# An antibody Fv against a putative lipoprotein of Liberibacter crescens

## The starting interface

The starting design was an antibody Fv placed against a helix, a strand and a loop of a putative lipoprotein from Liberibacter crescens. All structures and outcomes described here were computed, and no affinity was measured. Residues are numbered sequentially along each chain, not by an antibody scheme.

Target sequence: MCACGYRKSSTNITNNQSLSTLENIAISAQKCWFKSKDPTFSAYRLEPELDSFSNKPRLLIVPKNNPEDLPLLVVQGEGSPLRLSIFGPLMSKNISYRISKDIQRWSTGKKEC

Starting design: VH: EVQLQQSGAELVKPGASVKLSCTASGFTFILYYIHWVKQRPEQGLEWIGRILLFSDSIKYDPKFQGKATITADTSSNTAYLQLSSLTSEDTAVYYCARGDVLSYWGQGTTLTVSS VL: DIVLTQSQKFMSTSVGDRVSVTCKASQNVDRRFAWYQQKPGQSPKALIYSASRRHSGVPDRFTGSGSGTDFTLTISNVQSEDLAEYFCQQGYTDVRTFGGGTKLEIK

Co-folded model of the target and the binder:
């Protein structure tokens, strides 16, 4: 009985972020990952939670057909100024390199895919 | 600043339909839930449903299924509530609100259904 | 649906008093719970979220407490401008539900 549990759960993004940074990430990810019909992301969709009950605005990647399932990726802001972190099961997969690179780029205000 | 501006009072006959509007400003419209809430005196507040344009997500309280239709238009940053087959039970003030905790409320639209 | 019960429909108090408005949920809603104030002729205004966190601009005499099924809004040092109806709301489920409201009269 081999438990192949592996924990590679978070990546932090630079300081000096704001809520508009998460908004830009959400818009850019929607365009570049989902509306582009990129096969890498075809099983997923993006759900923003920017007005959450917590003080931690976040973006979720969830299964496309089962959005009530646990999130596969979370991009979460916390603190003032907002510090972003990226965590979830997708971060232990090869897709994580694309996710980190794209989110880092969009966190600077750029929108390119 | 976040603002939700609702359309004016409506007087309509039983059996008709009406479409109420809620125009948003001061935030990125598609990224936030817009909720609709009904208020009658003595009946309190009733949640009708919500829309998130970003993910094309619409959810209704089951008791408003068939009565209410929520739509929105990104070009005008406006959410709509359409009510069909109006009866006296639909006479109420209707609010739109933004946020998971309904932090921002419109001013309300009074709907009167009367012969 | 999760039913929220505010057992007191009406409450009467005086300036300077302390009052507590209670709300009971029919099932556990963790801390996904909010309180609203509605003054006569106005839209509802958010007071408390996450059971105990005040919204910006809400005086500290308003305190929320509780978790799970039993929640309380406490108004200390009641002021005349606190004349309003107070509603609880759960945000645990997608279908949001509200309590029936508690009208606070100030003598």
């Amino acid at each position: 009985m081999c438990a192949c549990g592996y924990r590679k759960s978070s990546t932090n993004i630079t300081n000096n972020q704001s809520l508009s940074t998460l908004e830009n990430i959400a818009i850019s990810a929607q365009k570049c990952w989902f509306k582009s019909k990129d096969p890498t992301f075809s099983a997923y969709r993006l759900e923003p939670e920017l007005d959450s009950f917590s003080n931690k605005p976040r973006l979720l990647i969830v299964p496309k057909n089962n959005p009530e399932d646990l999130p596969l990726l979370v991009v979460q802001g916390e603190g003032s100024p907002l510090r972003l972190s990226i965590f979830g099961p997708l971060m232990s997969k090869n897709i994580s390199y694309r996710i980190s690179k794209d989110i880092q780029r969009w966190s600077t205000g750029k929108k390119e895919c | 600043e976040v603002q939700l501006q609702q359309s004016g009072a409506e007087l309509v006959k039983p059996g008709a339909s009406v479409k109420l509007s809620c125009t948003a400003s001061g935030f990125t419209f598609i990224l936030y839930y817009i909720h609709w809430v009904k208020q009658r005196p003595e009946q309190g507040l009733e949640w009708i449903g919500r829309i998130l344009l970003f993910s094309d997500s619409i959810k209704y309280d089951p008791k408003f299924q068939g009565k209410a239709t929520i739509t929105a238009d990104t070009s005008s940053n406006t959410a709509y509530l359409q009510l069909s087959s109006l009866t006296s039970e639909d006479t109420a003030v209707y609010y739109c609100a933004r946020g998971d905790v309904l932090s921002y409320w419109g001013q309300g639209t009074t709907l009167t259904v009367s012969s | 649906d999760i039913v929220l019960t505010q057992s007191q429909k009406f409450m009467s108090t005086s300036v300077g008093d302390r009052v507590s408005v209670t709300c009971k949920a029919s099932q556990n809603v963790d801390r996904r719970f909010a309180w609203y104030q509605q003054k006569p002729g106005q839209s509802p205004k958010a007071l408390i979220y996450s059971a105990s966190r005040r919204h910006s601009g809400v005086p500290d005499r308003f305190t929320g407490s509780g978790s799970g099924t039993d929640f309380t809004l406490t108004i200390s040092n009641v002021q005349s401008e606190d004349l309003a109806e107070y509603f609880c709301q759960q945000g645990y489920t997608d279908v949001r539900t509200f309590g029936g409201g508690t009208k606070l009269e100030i003598k």

CDR-H1 lay between the target's helix, at Glu23 and Ile27, and its loop, at Leu50 and Asp51. CDR-H2 covered the strand around target Glu47 and Pro48. CDR-H3 followed the loop from Asp51 to Phe53, and the light chain met it at Phe53 and Asn55. Each variant was compared with the parent sequence, meaning the best design up to that point.

## CDR-H1 and the light-chain edge

Light-chain S50G/G91S changed a serine that hydrogen-bonded to the backbone of target Phe53 and a glycine that grazed the same residue. The predicted association seemed to hold, and the parent sequence was kept. Gly50 lost the bond, Ser91 found no stable partner, and heavy-chain Asp100 lost its backbone pairing with target Asp51, which suggested some tolerance along this loop.

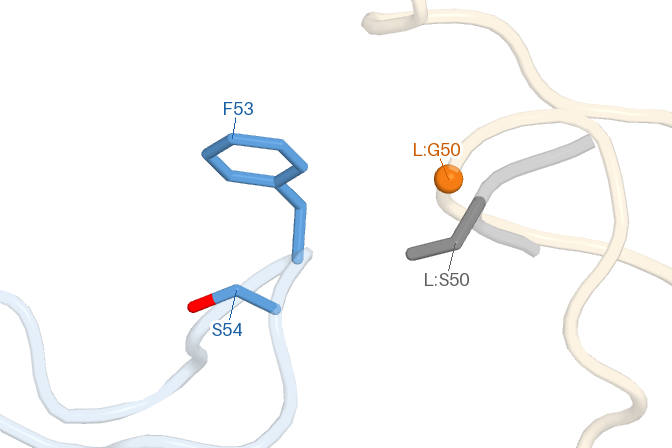
Light-chain S50G beside target Phe53 and Ser54, with the old side chain gray, the new one orange and target residues blue. Only one of the repeated predictions is pictured each time, with dashes for its possible hydrogen bonds; only those that persist from model to model count as bonds in the text.

Heavy-chain Y32Q/S55G replaced Tyr32, which hydrogen-bonded to target Glu23 and rested against Leu50 and Asp51, and Ser55, which bonded to target Glu47. With these edits in place, the binder was predicted to bind far worse. Both bonds disappeared, and Gln32 only brushed the loop, probably because it lacked the ring's broad surface.

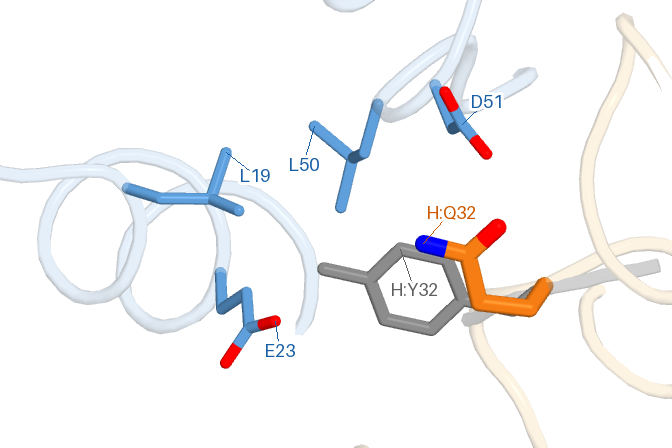
Heavy-chain Y32Q with target Leu19, Glu23, Leu50 and Asp51.

Heavy-chain Y32Q with light-chain S50T altered the same tyrosine and the serine bonded to target Phe53. The computed verdict was a severely impaired binder. Thr50 preserved its bond, while Gln32 again missed target Glu23, making the shared tyrosine edit the likelier cause.

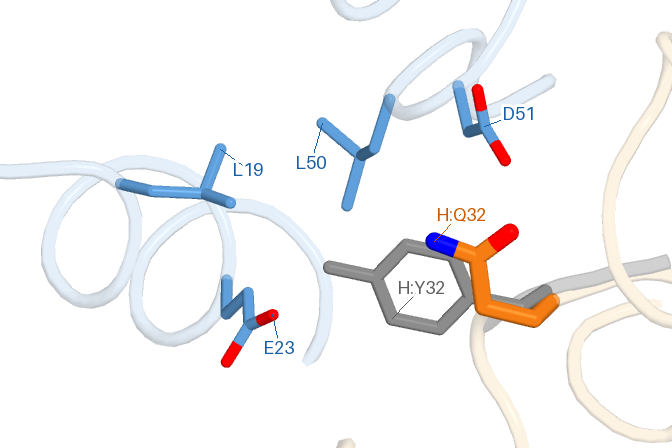
Heavy-chain Y32Q among target Leu19, Glu23, Leu50 and Asp51.

Heavy-chain Y32F with light-chain F33V removed the tyrosine's hydroxyl and shrank a residue that scarcely reached target Phe53. The predicted consequence for complex formation was a loss. Phe32 still lay against target Leu50 and Asp51 but no longer engaged Glu23, so the ring alone appeared insufficient, although the light-chain edit may have contributed.

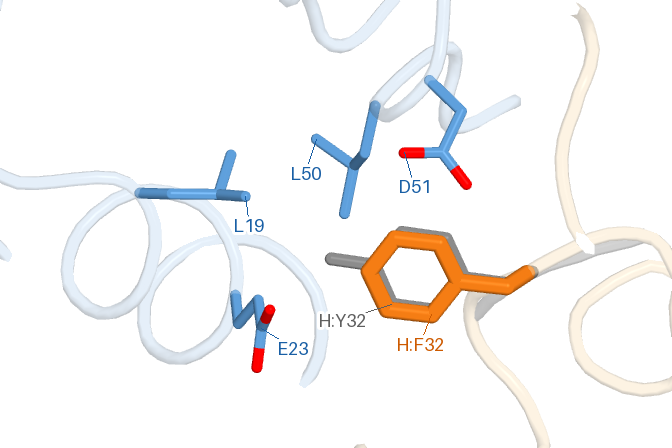
Heavy-chain Y32F with target Leu19, Glu23, Leu50 and Asp51.

Heavy-chain T28K/L31Y changed Thr28, a hydrogen-bond partner of target Glu23, and Leu31, which sat against target Glu23, Ile27 and Leu50. Grafting these edits onto the parent sequence greatly loosened its modelled grip. The complex could not be placed reliably, so crowding by the larger side chains remained a conjecture.

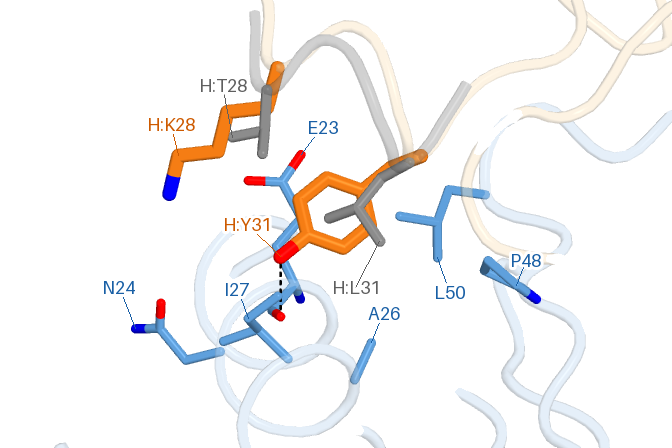
Heavy-chain T28K/L31Y with target Glu23, Asn24, Ala26, Ile27, Pro48 and Leu50.

## The Phe53 loop and its surroundings

Heavy-chain V101T with light-chain R32Y changed a valine lying against target Phe53 and an arginine that hardly touched it. The pair seemed to enhance predicted affinity, and this variant became the parent sequence. Thr101 kept the contact, light-chain Tyr32 joined it, and heavy-chain Ser103 gained a hydrogen bond to target Asp51. An aromatic neighbour plausibly suited Phe53 better than a charged one, though neither edit was tested alone.

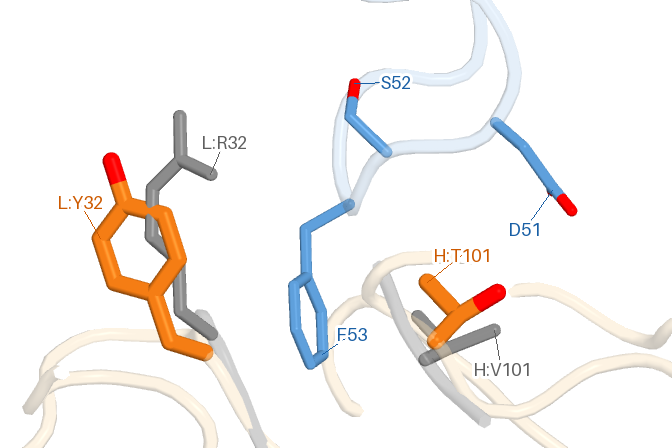
Heavy-chain V101T and light-chain R32Y with target Asp51, Ser52 and Phe53.

Heavy-chain Y32V with light-chain Y49L replaced the tyrosine spanning target Glu23 and Asp51 and a framework tyrosine that now leaned on target Phe53 and Asn55. The modelled association deteriorated. Val32 only grazed Asp51 and Leu49 made no lasting contact, suggesting that both were too short to fill the vacated space.

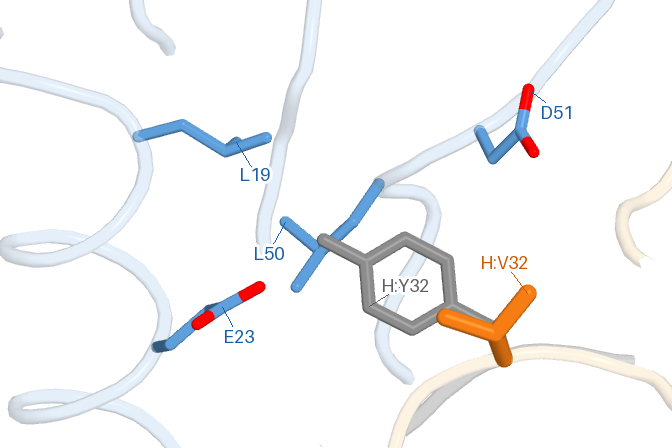
Heavy-chain Y32V with target Leu19, Glu23, Leu50 and Asp51.

Heavy-chain I30L/L31Q altered Ile30, which touched target Ile27, and Leu31, now nestled among target Glu23, Ala26, Ile27, Pro48 and Leu50. The resulting binder was expected to bind far worse. No dependable pose emerged, but a polar amide would plausibly be a poor match for this largely hydrophobic patch.

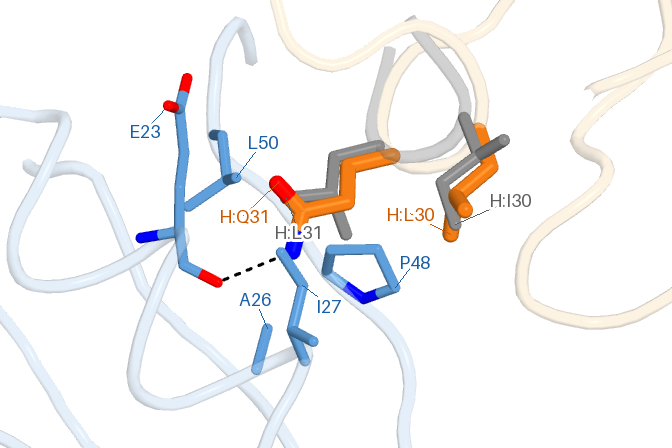
Heavy-chain I30L/L31Q with target Glu23, Ala26, Ile27, Pro48 and Leu50.

Heavy-chain G99S/T101Q changed a glycine at the edge of target Asp51 and the threonine against target Phe53. The prediction was an impaired binder. Ser99 added nothing, Gln101 only skimmed target Ser52, and heavy-chain Ser103 lost its bond to Asp51. A compact side chain probably fitted position 101 better.

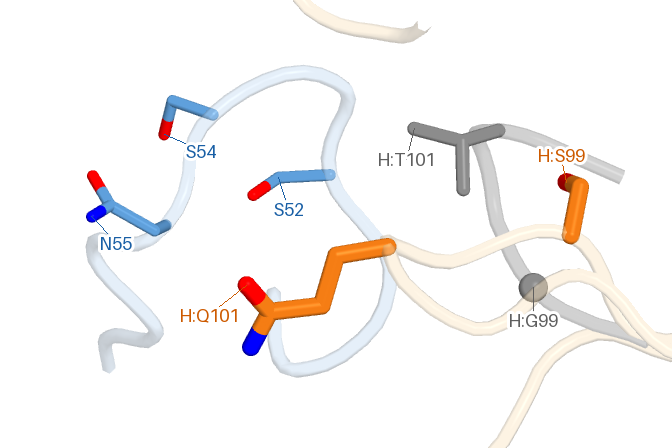
Heavy-chain G99S/T101Q with target Ser52, Ser54 and Asn55, the old binder laid onto the new pose.

Heavy-chain Y32L with light-chain S50A replaced the residues that hydrogen-bonded to target Glu23 and the Phe53 backbone, respectively. For complex formation, the computed result was a loss. Leu32 retained contact with target Leu50 and Asp51, but both bonds vanished. A new bond from heavy-chain Thr101 to Asp51 apparently did not compensate.

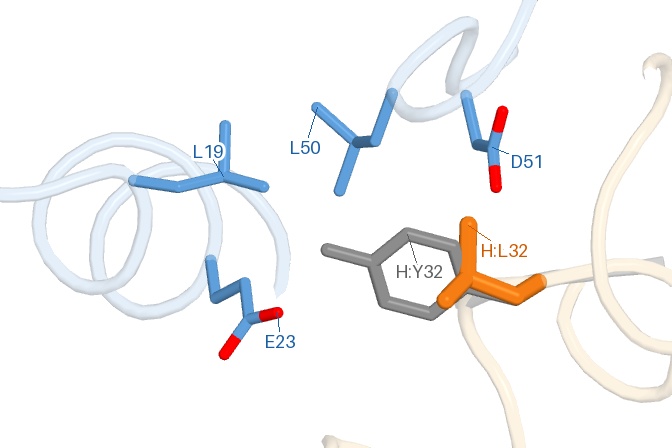
Heavy-chain Y32L with target Leu19, Glu23, Leu50 and Asp51.

## CDR-H2, CDR-L2 and the surface between them

Heavy-chain L52Y with light-chain R53T changed a leucine resting on target Pro48 and an arginine lying against target Asn55. These edits tightened the predicted grip and were carried forward. Thr53 hydrogen-bonded to Asn55, and heavy-chain Thr28 engaged target Glu23 and Ile27 more closely. Tyr52 itself hardly touched Pro48, and heavy-chain Ser55 lost its bond to target Glu47, so the gain may have come from the light chain or from a shift in seating.

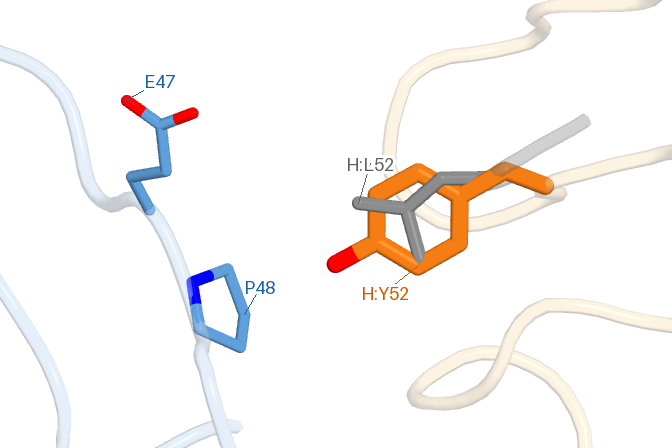
Heavy-chain L52Y with target Glu47 and Pro48.

Heavy-chain I30F/R98I replaced the isoleucine against target Ile27 and the arginine that formed a salt bridge with target Asp51. The pair seemed to diminish predicted affinity sharply. Both new residues kept only marginal contact. Isoleucine could not balance the aspartate's charge, a likely cost, and the larger Phe30 apparently fitted the helix poorly.

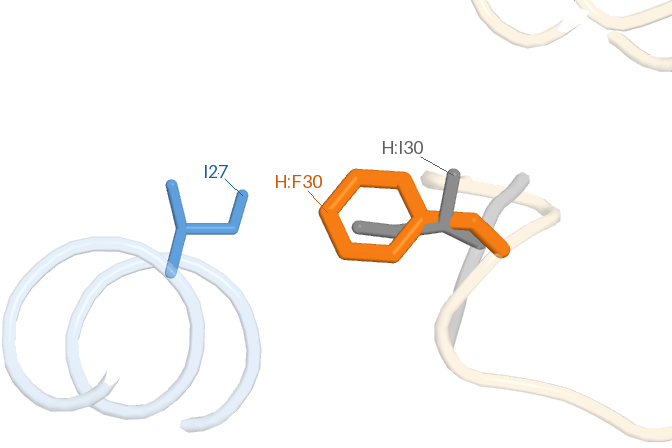
Heavy-chain I30F with target Ile27.

Heavy-chain T28Y/D100V changed Thr28, bonded to target Glu23 through side chain and backbone, and Asp100, which paired with the backbone of target Asp51 and touched Ser52 and Phe53. The modelled association deteriorated greatly. Tyr28 traded its Glu23 bonds for one to target Lys111. Val100 kept a backbone bond to Asp51, but heavy-chain Thr101 and Ser103 lost theirs, so the polar contacts of both target acids probably suffered.

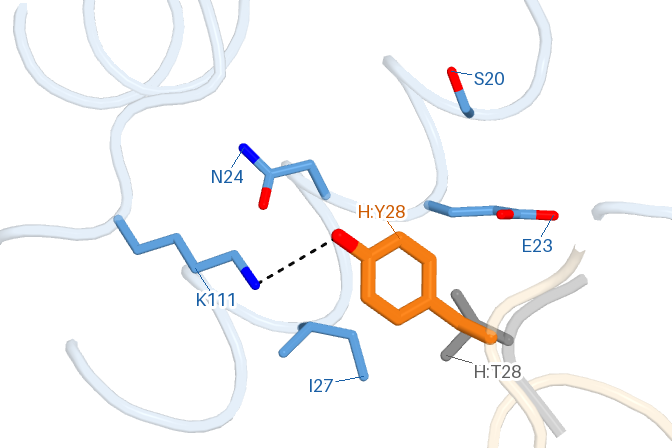
Heavy-chain T28Y with target Ser20, Glu23, Asn24, Ile27 and Lys111.

Heavy-chain S55R with light-chain Y49S/T53Y changed a serine now without a steady partner, a tyrosine skimming target residues 52 to 55, and the threonine bonded to target Asn55. With these in place, the binder was predicted to bind better, and it became the parent sequence. Arg55 formed a salt bridge with target Glu47 and bonded to the Leu46 backbone, despite the like charge of target Arg45 nearby. Ser49 hydrogen-bonded to Asn55, and Tyr53 lay against it. Either site could have supplied the gain.

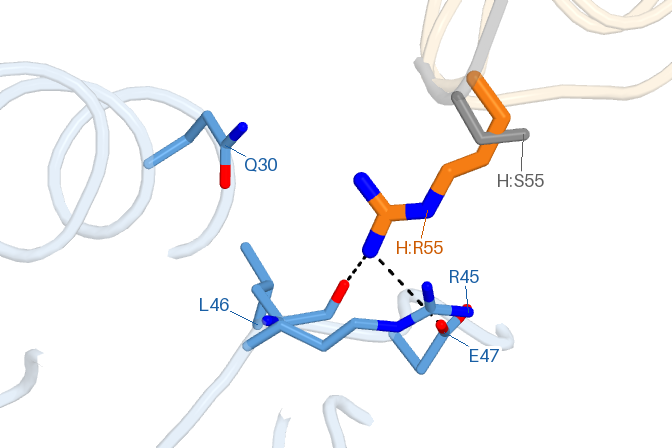
Heavy-chain S55R with target Gln30, Arg45, Leu46 and Glu47.

## The helix and the loop from Asp51 to Asn55

Heavy-chain L31I/Y32W with light-chain S50N altered the pair between the target's helix and loop, and a serine now bonded to target Phe53 and Asn55. The computed verdict was a much poorer binder. Trp32 kept a bond to target Glu23 and reached Leu19, but Ile31 lost target Ala26 and Asn50 lost the bond to Asn55. The salt bridge from heavy-chain Arg98 to target Asp51 also broke, perhaps disturbed by the bulkier ring.

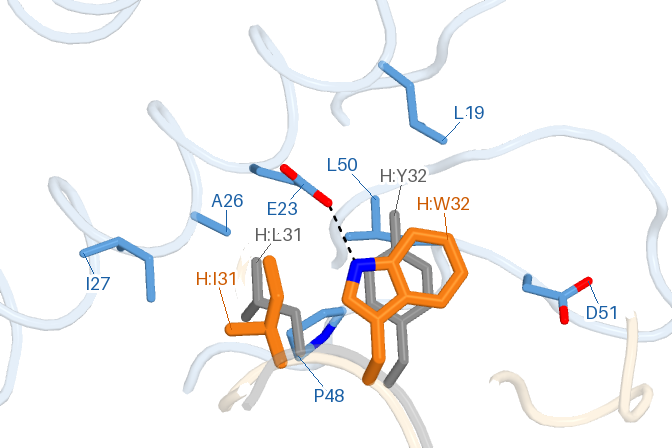
Heavy-chain L31I/Y32W with target Leu19, Glu23, Ala26, Ile27, Pro48, Leu50 and Asp51.

Heavy-chain R98L with light-chain F33L/Y53R changed the salt-bridge partner of target Asp51, a phenylalanine grazing target Phe53, and the tyrosine against target Asn55. The predicted effect on complex formation was a loss. Arg53 bonded to the target backbone at Ser52, Ser54 and Asn55, while light-chain Ser50 lost its bond to Asn55. Leu98 scarcely reached Asp51, and the missing salt bridge probably outweighed the new bonds.

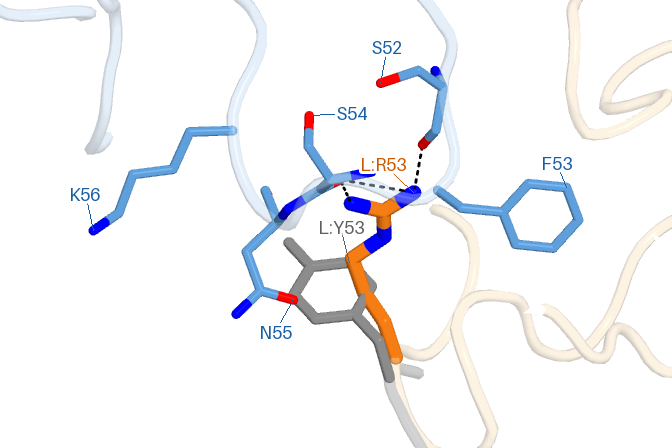
Light-chain Y53R with target Ser52, Phe53, Ser54, Asn55 and Lys56.

Heavy-chain I30Y with light-chain G91Y replaced the isoleucine on target Ile27 and the glycine bordering target Phe53. Grafting them on loosened the modelled grip substantially. Tyr30 only brushed Ile27, heavy-chain Thr28 and Leu31 lost it, and Tyr91 found no stable partner. As with phenylalanine, a ring at heavy-chain position 30 seemed ill suited to the helix.

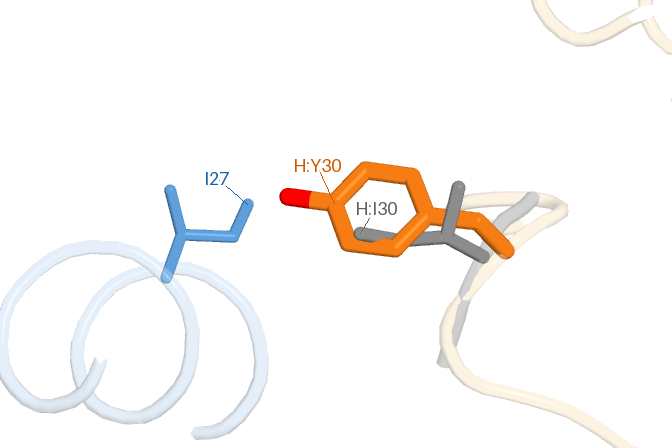
Heavy-chain I30Y with target Ile27.

Heavy-chain R55E/T101H reversed the charge facing target Glu47 and replaced a threonine that bonded to target Asp51 and touched Ser52 and Phe53. These edits seemed to diminish predicted affinity greatly. Glu55 formed a salt bridge with target Arg45 but gave up Glu47 and Leu46. His101 kept a backbone bond to Asp51 and contact with Phe53, while heavy-chain Asp100 lost its hold on the loop, possibly through crowding.

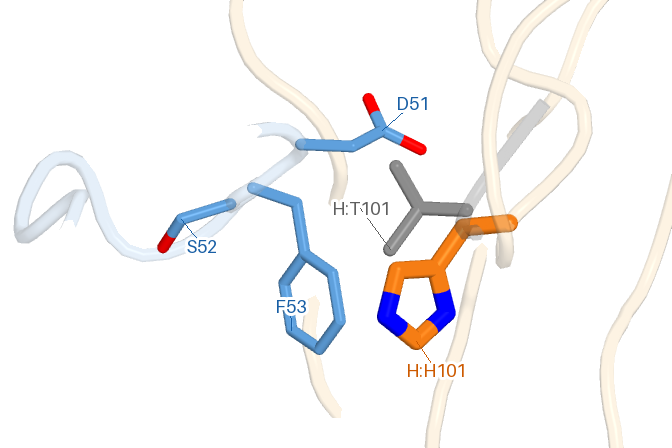
Heavy-chain T101H with target Asp51, Ser52 and Phe53.

## What the target favored

The best design combined heavy-chain L52Y/S55R/V101T with light-chain R32Y/Y49S/R53Y. Its modelled interface was confident, and it was predicted to bind far better than the starting design.

Final design: VH: EVQLQQSGAELVKPGASVKLSCTASGFTFILYYIHWVKQRPEQGLEWIGRIYLFRDSIKYDPKFQGKATITADTSSNTAYLQLSSLTSEDTAVYYCARGDTLSYWGQGTTLTVSS VL: DIVLTQSQKFMSTSVGDRVSVTCKASQNVDRYFAWYQQKPGQSPKALISSASYRHSGVPDRFTGSGSGTDFTLTISNVQSEDLAEYFCQQGYTDVRTFGGGTKLEIK

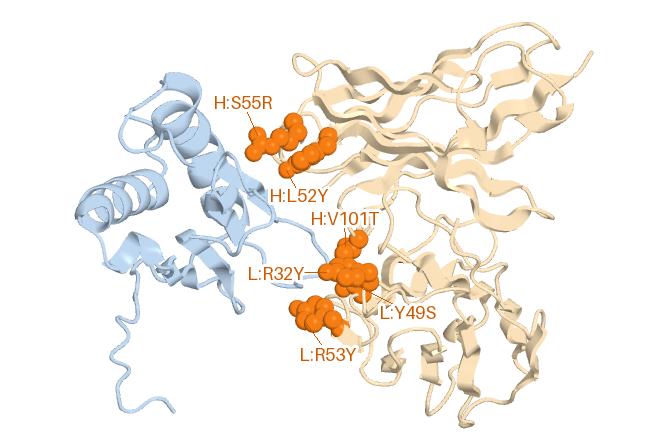
The whole final complex, with the target pale blue, the binder pale orange and side chains that differ from the start as orange spheres.

Because edits always came in groups, preferences at single positions remained inferences. On the heavy chain, the predictions favored Thr28 and Tyr32 as hydrogen-bond partners for target Glu23, with aliphatic Ile30 and Leu31 against target Ile27. They favored Arg98 opposite target Asp51, supported by Asp100, a compact Thr101 and Ser103. At the target's strand they favored Arg55 toward Glu47, beside Phe54, which covered Leu46 and Pro48 and was never varied.

On the light chain, they favored Tyr32 against target Phe53, and small polar residues at 49 and 50 with Tyr53 around target Asn55. The edits to avoid, by these predictions, lay chiefly in the heavy chain: replacing Tyr32 or Leu31, removing the charge at 98, introducing rings at 28 or 30, enlarging 101, or placing an acid at 55.